# Side-chain changes in a nanobody against a diguanylate cyclase

The target was a diguanylate cyclase from *Xanthomonas*.

Target sequence: MMRQLEYRASHDVLTALPNRREAERVLQQWLDEAQAGGAPLALALADIDHFKRINDAHGHEVGDAVLRAVGEVLADQEHAHCFAARHGGEEFLLAVTGLEAAHARALFEQQRQRLGTIAIAADEATVQCTASMGMAMSNEAHSRRELLALADRRLYHAKRQGRDRLIDQ

Starting nanobody (VHH) sequence: EVQLQESGGGLVQAGGSLRLSCAASGRIPNIRKMGWFRQAPGKEREFVAEIWLRVVVLYYADSVKGRFTISRDNAKNTVYLQMNSLKPEDTAVYYCAAKERGVPGYGYWGQGTQVTVSS

Predicted structure:
């Protein structure tokens, strides 16, 4: 019983991913370790491209199915110290510790490409989506808020440059 | 536990086709995805393709995209790799693998099946 309450307090019901509060707790821990001379932390923020159009065209049940599929893909851990969370309505957070920037970028890009292969049946159509990502490394920021702000700025640039891409600078 | 058995390997001329099968048995409901990997002599094992069991997601290595197709038969717990337009560079031992939910890395591997593409 207490486990179910703890789970609901830390996880998003729709996607089964960790929620924003749990993500912030984990990020603070990993950032503290990186700042103490430990393993580097890589962070990405991701948005599902044109998610409003999916809801407008196919209804919220299809939109929810897309979010559930995103959750299933992002829950797949390629590395022992990977983390994914639902950060907002259509916004997700990915993090990995212990990898250099190029390797971390490759892992996030691989997940972004997997998201682009999601297929949801909706009446007479197949609904697909892409994702845009902004990435930042722990050595580029002094605090969790600054790190998130940097990733968010790069996510914004990914969307302005045409979406369906990852920006890490 | 999960057991995986590959079949369908062999010798084929460049430009030809082969279809690999991977039969899975055991505790399948705990598996998130299945995939194909290959290893050529003197090289590291490399990813080829994967198929996800609870969501429609298919993902391919760039080197095989457009030529290889992964699919499954849920009733038989079998995953297939259709390999078309084969090149000598595709010569390798092909392994089927399965990944449990909640575990990093592919934990279950078949014995492998040899694919040889002659020029």
């Amino acid at each position: 019983m207490m486990r179910q309450l703890e789970y609901r307090a830390s996880h998003d019901v729709l996607t089964a991913l960790p929620n924003r509060r749990e993500a912030e707790r984990v990020l603070q821990q990993w950032l503290d370790e990186a700042q103490a001379g430990g393993a580097p932390l890589a962070l990405a923020l991701a948005d599902i491209d044109h998610f409003k159009r999916i809801n407008d065209a196919h209804g919220h049940e299809v939109g929810d199915a897309v979010l559930r599929a995103v959750g299933e893909v992002l829950a797949d851990q390629e590395h022992a110290h990977c983390f994914a969370a639902r950060h907002g309505g259509e916004e997700f957070l990915l993090a990995v510790t212990g990898l250099e920037a190029a390797h971390a970028r490759a892992l996030f890009e691989q997940q972004r490409q997997r998201l682009g292969t999601i297929a949801i049946a909706a009446d007479e159509a197949t609904v697909q989506c892409t994702a845009s990502m902004g990435m930042a490394m722990s050595n580029e920021a002094h605090s969790r808020r600054e790190l998130l702000a940097l990733a968010d700025r790069r996510l914004y640039h990914a969307k302005r440059q045409g979406r369906d891409r990852l920006i890490d600078q | 536990e999960v057991q995986l058995q590959e079949s369908g390997g062999g010798l084929v001329q460049a430009g030809g086709s082969l279809r690999l099968s991977c039969a899975a048995s055991g505790r399948i409901p705990n598996i998130r995805k299945m995939g194909w990997f290959r290893q050529a002599p003197g090289k590291e094992r490399e990813f080829v393709a994967e198929i996800w069991l609870r969501v429609v997601v298919l993902y391919y290595a760039d080197s095989v995209k457009g030529r290889f197709t992964i699919s499954r038969d849920n009733a038989k717990n079998t995953v297939y790799l259709q390999m078309n337009s084969l090149k000598p560079e595709d010569t390798a031992v092909y392994y089927c693998a399965a990944k449990e939910r909640g575990v990093p890395g592919y934990g279950y591997w078949g014995q492998g099946t040899q694919v040889t593409v002659s020029s």

Every structure and binding effect described here was predicted by computation, not measured.

## Candidate 1

The binder changes W52S+V56L+P104K scored far below the starting design, the first incumbent. In CDR2, W52 had rested against target E72, V73 and D76, and V56 against target A119, while CDR3's P104 only grazed the surface. The candidate could not be placed reliably, leaving the responsible change unclear.

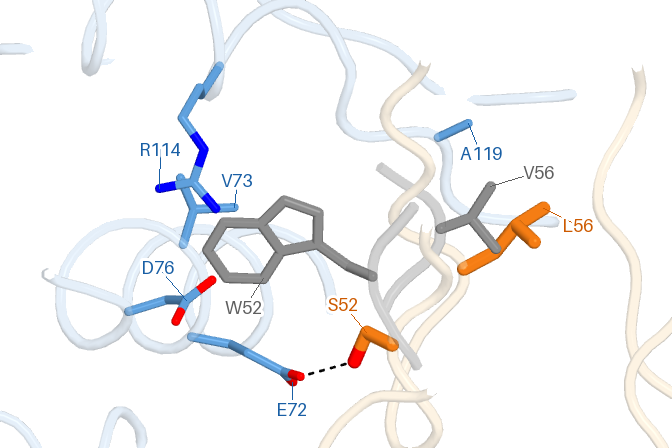
W52S+V56L near target E72, V73, D76 and A119, with old side chains gray, new ones orange and target residues blue. Throughout, dashed lines are the polar contacts of just the one model drawn; the text counts only contacts that most of the models share.

## Candidate 2

W52Y+R54K outperformed the incumbent in silico, and both changes were kept. Y52 gave up packing on target E72, but retained V73 and D76, reached R114 and hydrogen-bonded to D76. K54 lay against target E72, which the arginine had only brushed. Nearby, binder K33 gained a salt bridge to target E78. Tyrosine's hydroxyl plausibly suited this acidic patch, though neither change was tested alone.

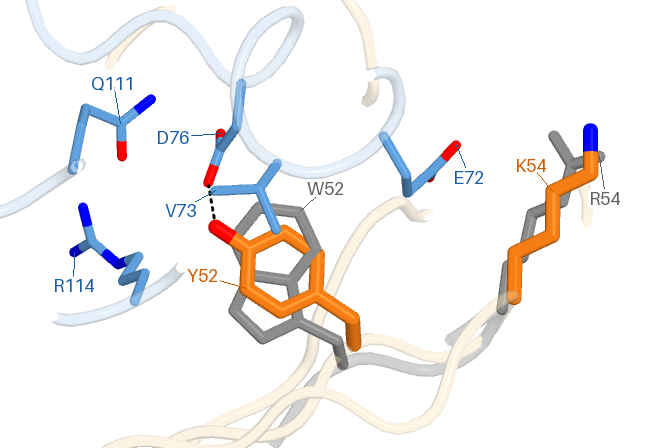
W52Y+R54K beside target E72, V73, D76 and R114.

## Candidate 3

Y52L was predicted to bind far more weakly than the incumbent. No dependable bound arrangement emerged. Leucine lacks both the ring and the hydroxyl with which tyrosine had engaged target V73, D76 and R114, suggesting that hydrophobicity alone was insufficient.

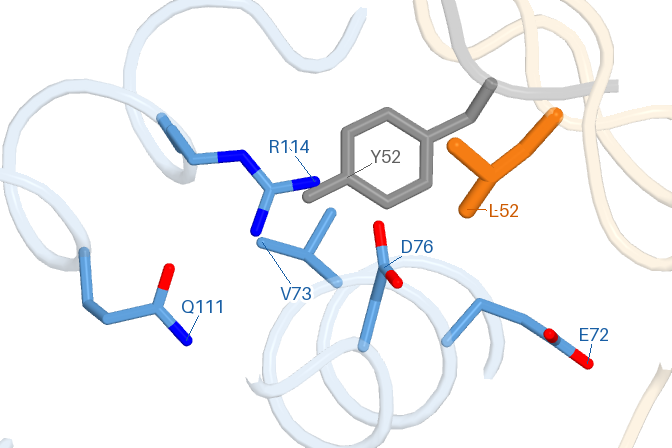
Y52L with target V73, D76 and R114.

## Candidate 4

Y59L was superior by the score and joined the incumbent. Leucine preserved the packing against target Q110 and R114 but lost tyrosine's hydrogen bond to target Q113, which was apparently dispensable. Binder Y52 also gained contact with target E72, so the smaller neighbor may have let CDR2 settle more favorably.

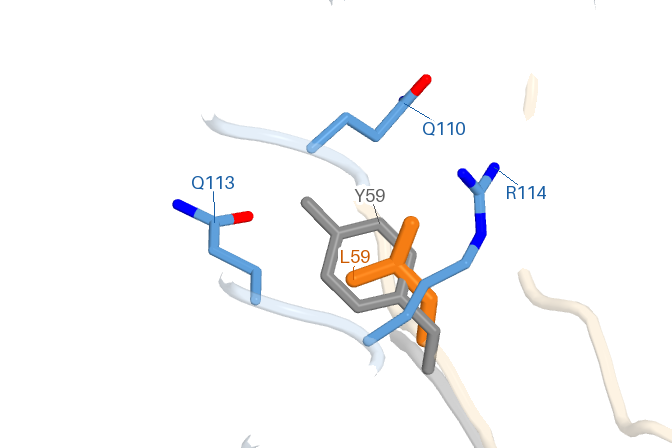
Y59L next to target Q110, Q113 and R114.

## Candidate 5

R32N+K99Y+P104H was expected to reduce affinity sharply. In CDR1, R32 had formed a salt bridge and a hydrogen bond with target E72, whereas N32 merely skimmed target D76. In CDR3, Y99 kept a hydrogen bond to the target's Q77 backbone but lost lysine's salt bridge to D76. H104 engaged target Q77, H79 and A80, which probably could not offset removing positive charge opposite an acidic surface.

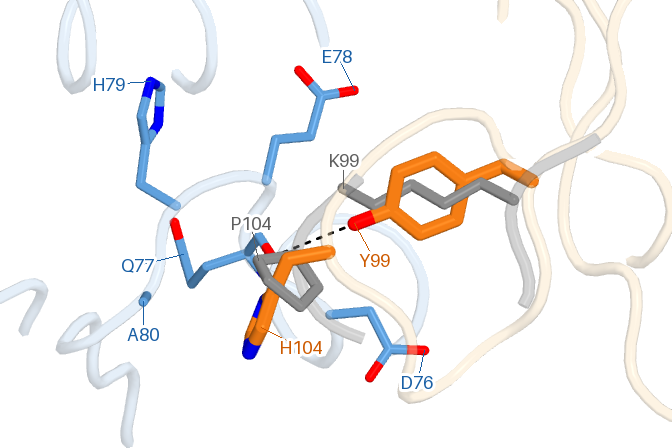
K99Y+P104H along target D76, Q77, E78, H79 and A80.

## Candidate 6

Y52H+V56A underperformed heavily in silico. The modelled complex was too uncertain to interpret. Histidine might have been too short to reproduce tyrosine's hydrogen bond to target D76, and alanine offered less surface to target A119.

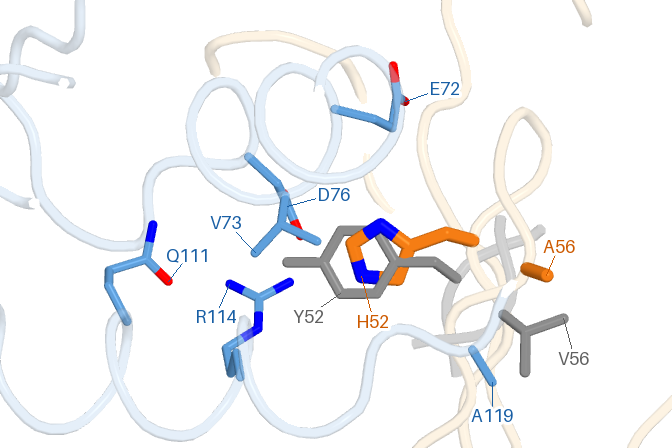
Y52H+V56A near target V73, D76, R114 and A119.

## Candidate 7

With Y52F+V55L+L59V, the binder scored far below the incumbent. It found no convincing position on the target. Phenylalanine removed the hydroxyl available to target D76, but altered packing at binder position 55 (against target A69 and E72) or 59 (against target Q110 and R114) could also have mattered.

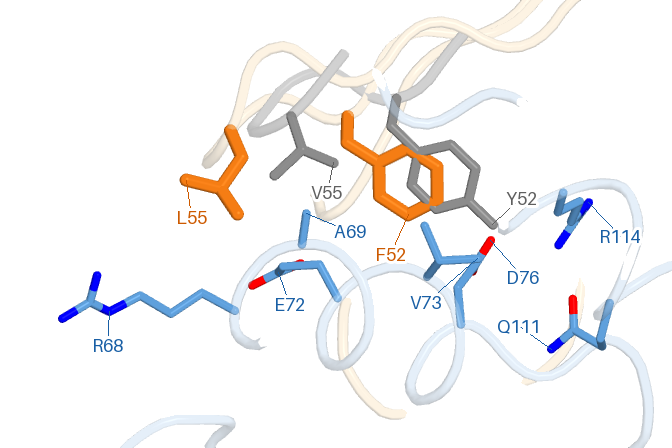
Y52F+V55L beside target A69, E72, V73 and D76.

## Candidate 8

R32G+L59I was markedly inferior by the score. Glycine retained none of arginine's contacts with target E72, A75 and D76. I59 packed against target R114 and T117 instead of Q110 and R114, and binder V56 lost its backbone hydrogen bond to target A119. Losing arginine seemed a likely cause, although the branched isoleucine might also have displaced CDR2.

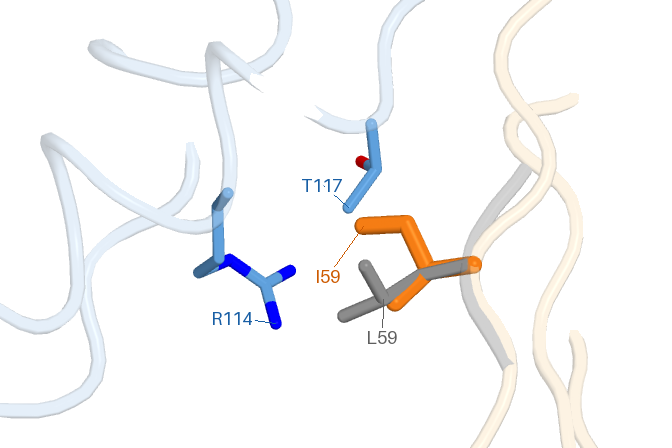
L59I near target R114 and T117, with the old binder laid onto the new pose.

## Candidate 9

Much weaker binding was predicted for Y52L+R101Y. No trustworthy complex was obtained. The CDR3 change removed the charge that had paired R101 with target E72, but Y52L had already been very costly alone, so this revealed little about position 101.

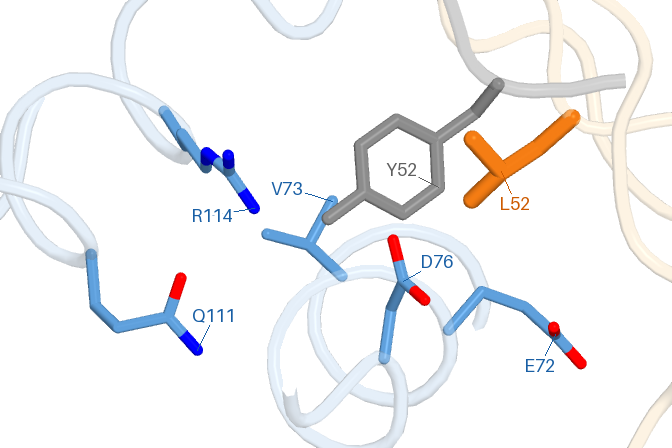
Y52L among target E72, V73, D76 and R114.

## Candidate 10

V56Y+L58T+V103N was expected to enhance affinity, and all three changes were carried forward. Like valine, Y56 packed against target A119 and shared a backbone hydrogen bond with it. T58 kept the backbone hydrogen bond to target T117 without leucine's packing, while N103 stayed on the fringe of target Q77. These contacts did not explain the gain.

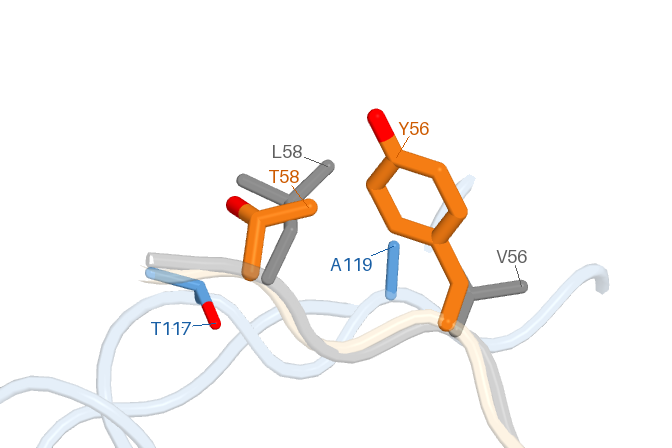
V56Y+L58T alongside target T117 and A119.

## Candidate 11

K33E scored far below the new incumbent. Its placement on the target became uncertain. Lysine had formed salt bridges with target D76 and E78, despite sitting near the positive R114. Glutamate presumably turned those attractions into repulsion, outweighing any benefit from target R114.

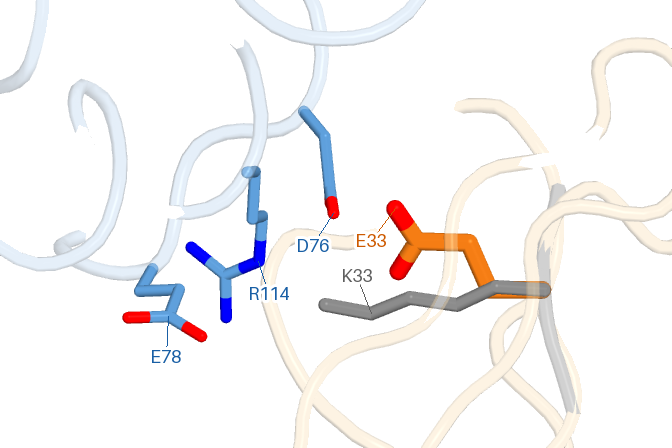
K33E near target D76, E78 and R114, with the variant laid onto the earlier design's pose.

## Candidate 12

Y56I+L59D underperformed by a wide margin in silico. I56 preserved the backbone hydrogen bond to target A119 but lost the packing there. D59 made no lasting contact, and neither it nor binder V57 now rested on target R114. That arginine seemed to favor nonpolar contact on this side over an added negative charge.

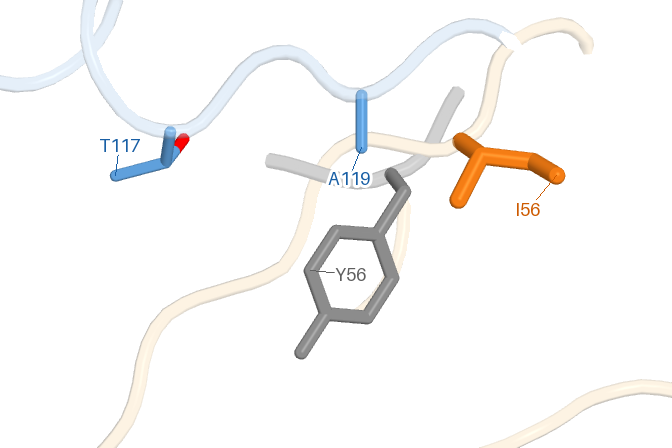
Y56I beside target T117 and A119.

## Candidate 13

A large drop in affinity was predicted for K54H+L59S+K99Q. H54 scarcely reached target E72, S59 hardly met target R114, and Q99 offered target D76 a hydrogen bond in place of a salt bridge. Binder Y52 and V57 also lost their packing against target R114. Reduced charge pairing and looser packing probably both contributed.

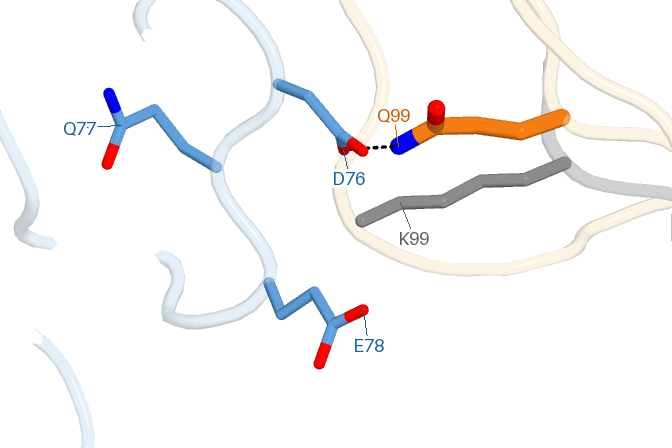
K99Q with target D76, Q77 and E78.

## Candidate 14

By the score, Y52I was far inferior to the incumbent. Like leucine, isoleucine yielded no credible binding mode, reinforcing the inference that an aliphatic side chain could not replace the ring lying across target E72, V73, D76 and R114.

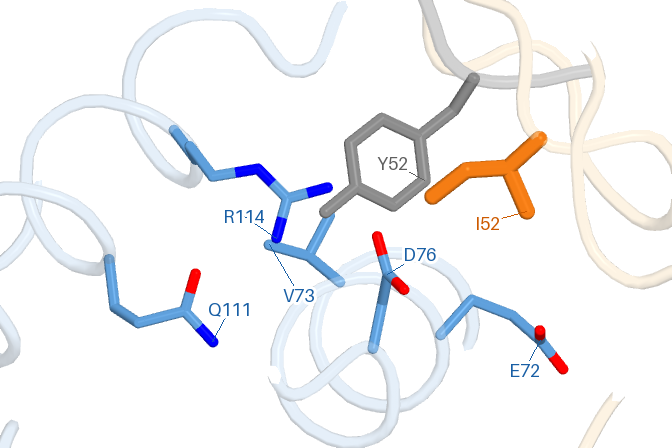
Y52I among target E72, V73, D76 and R114.

## Candidate 15

R32H+N103Q scored below the incumbent. H32 hydrogen-bonded to target E72 and still packed against A75 and D76, but the salt bridge disappeared. Q103, like asparagine, only grazed target Q77. The preserved contacts might explain why this loss was milder than those of the other candidates replacing R32.

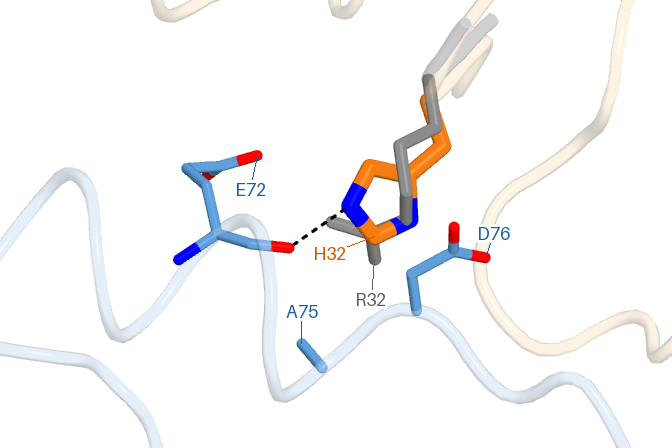
R32H next to target E72, A75 and D76.

## The final design and what the target favored

Candidate 10 was the best overall. It carried W52Y+R54K+V56Y+L58T+Y59L+V103N and was predicted to bind far more tightly than the starting nanobody.

Final sequence: EVQLQESGGGLVQAGGSLRLSCAASGRIPNIRKMGWFRQAPGKEREFVAEIYLKVYVTLYADSVKGRFTISRDNAKNTVYLQMNSLKPEDTAVYYCAAKERGNPGYGYWGQGTQVTVSS

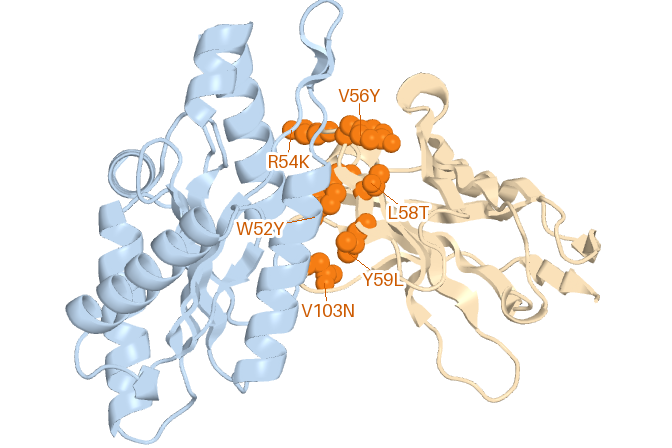
The whole final complex, with the target pale blue, the binder pale orange and side chains that differ from the start as orange spheres.

The predictions favored positive side chains facing the target's acidic E72, D76 and E78. Binder R32, K33, K99 and R101 supplied the salt bridges, with K54 packing alongside. The evidence was clearest for K33, the only one of these changed alone.

At binder position 52, they favored a large aromatic side chain: tryptophan was workable, and tyrosine added a hydrogen bond to target D76. Leucine beat tyrosine at position 59, lying with binder V57 against target R114, which also paired with binder E50. Binder positions 56 and 58 held target A119 and T117 through backbone hydrogen bonds and accommodated tyrosine and threonine.

The computed outcomes argued against aliphatic residues at binder position 52 and an acid at 33. More tentatively, since these changes came in combinations, they discouraged serine, histidine or phenylalanine at 52, small polar or β-branched residues at 59, and removing the positive charge at 32 or 99.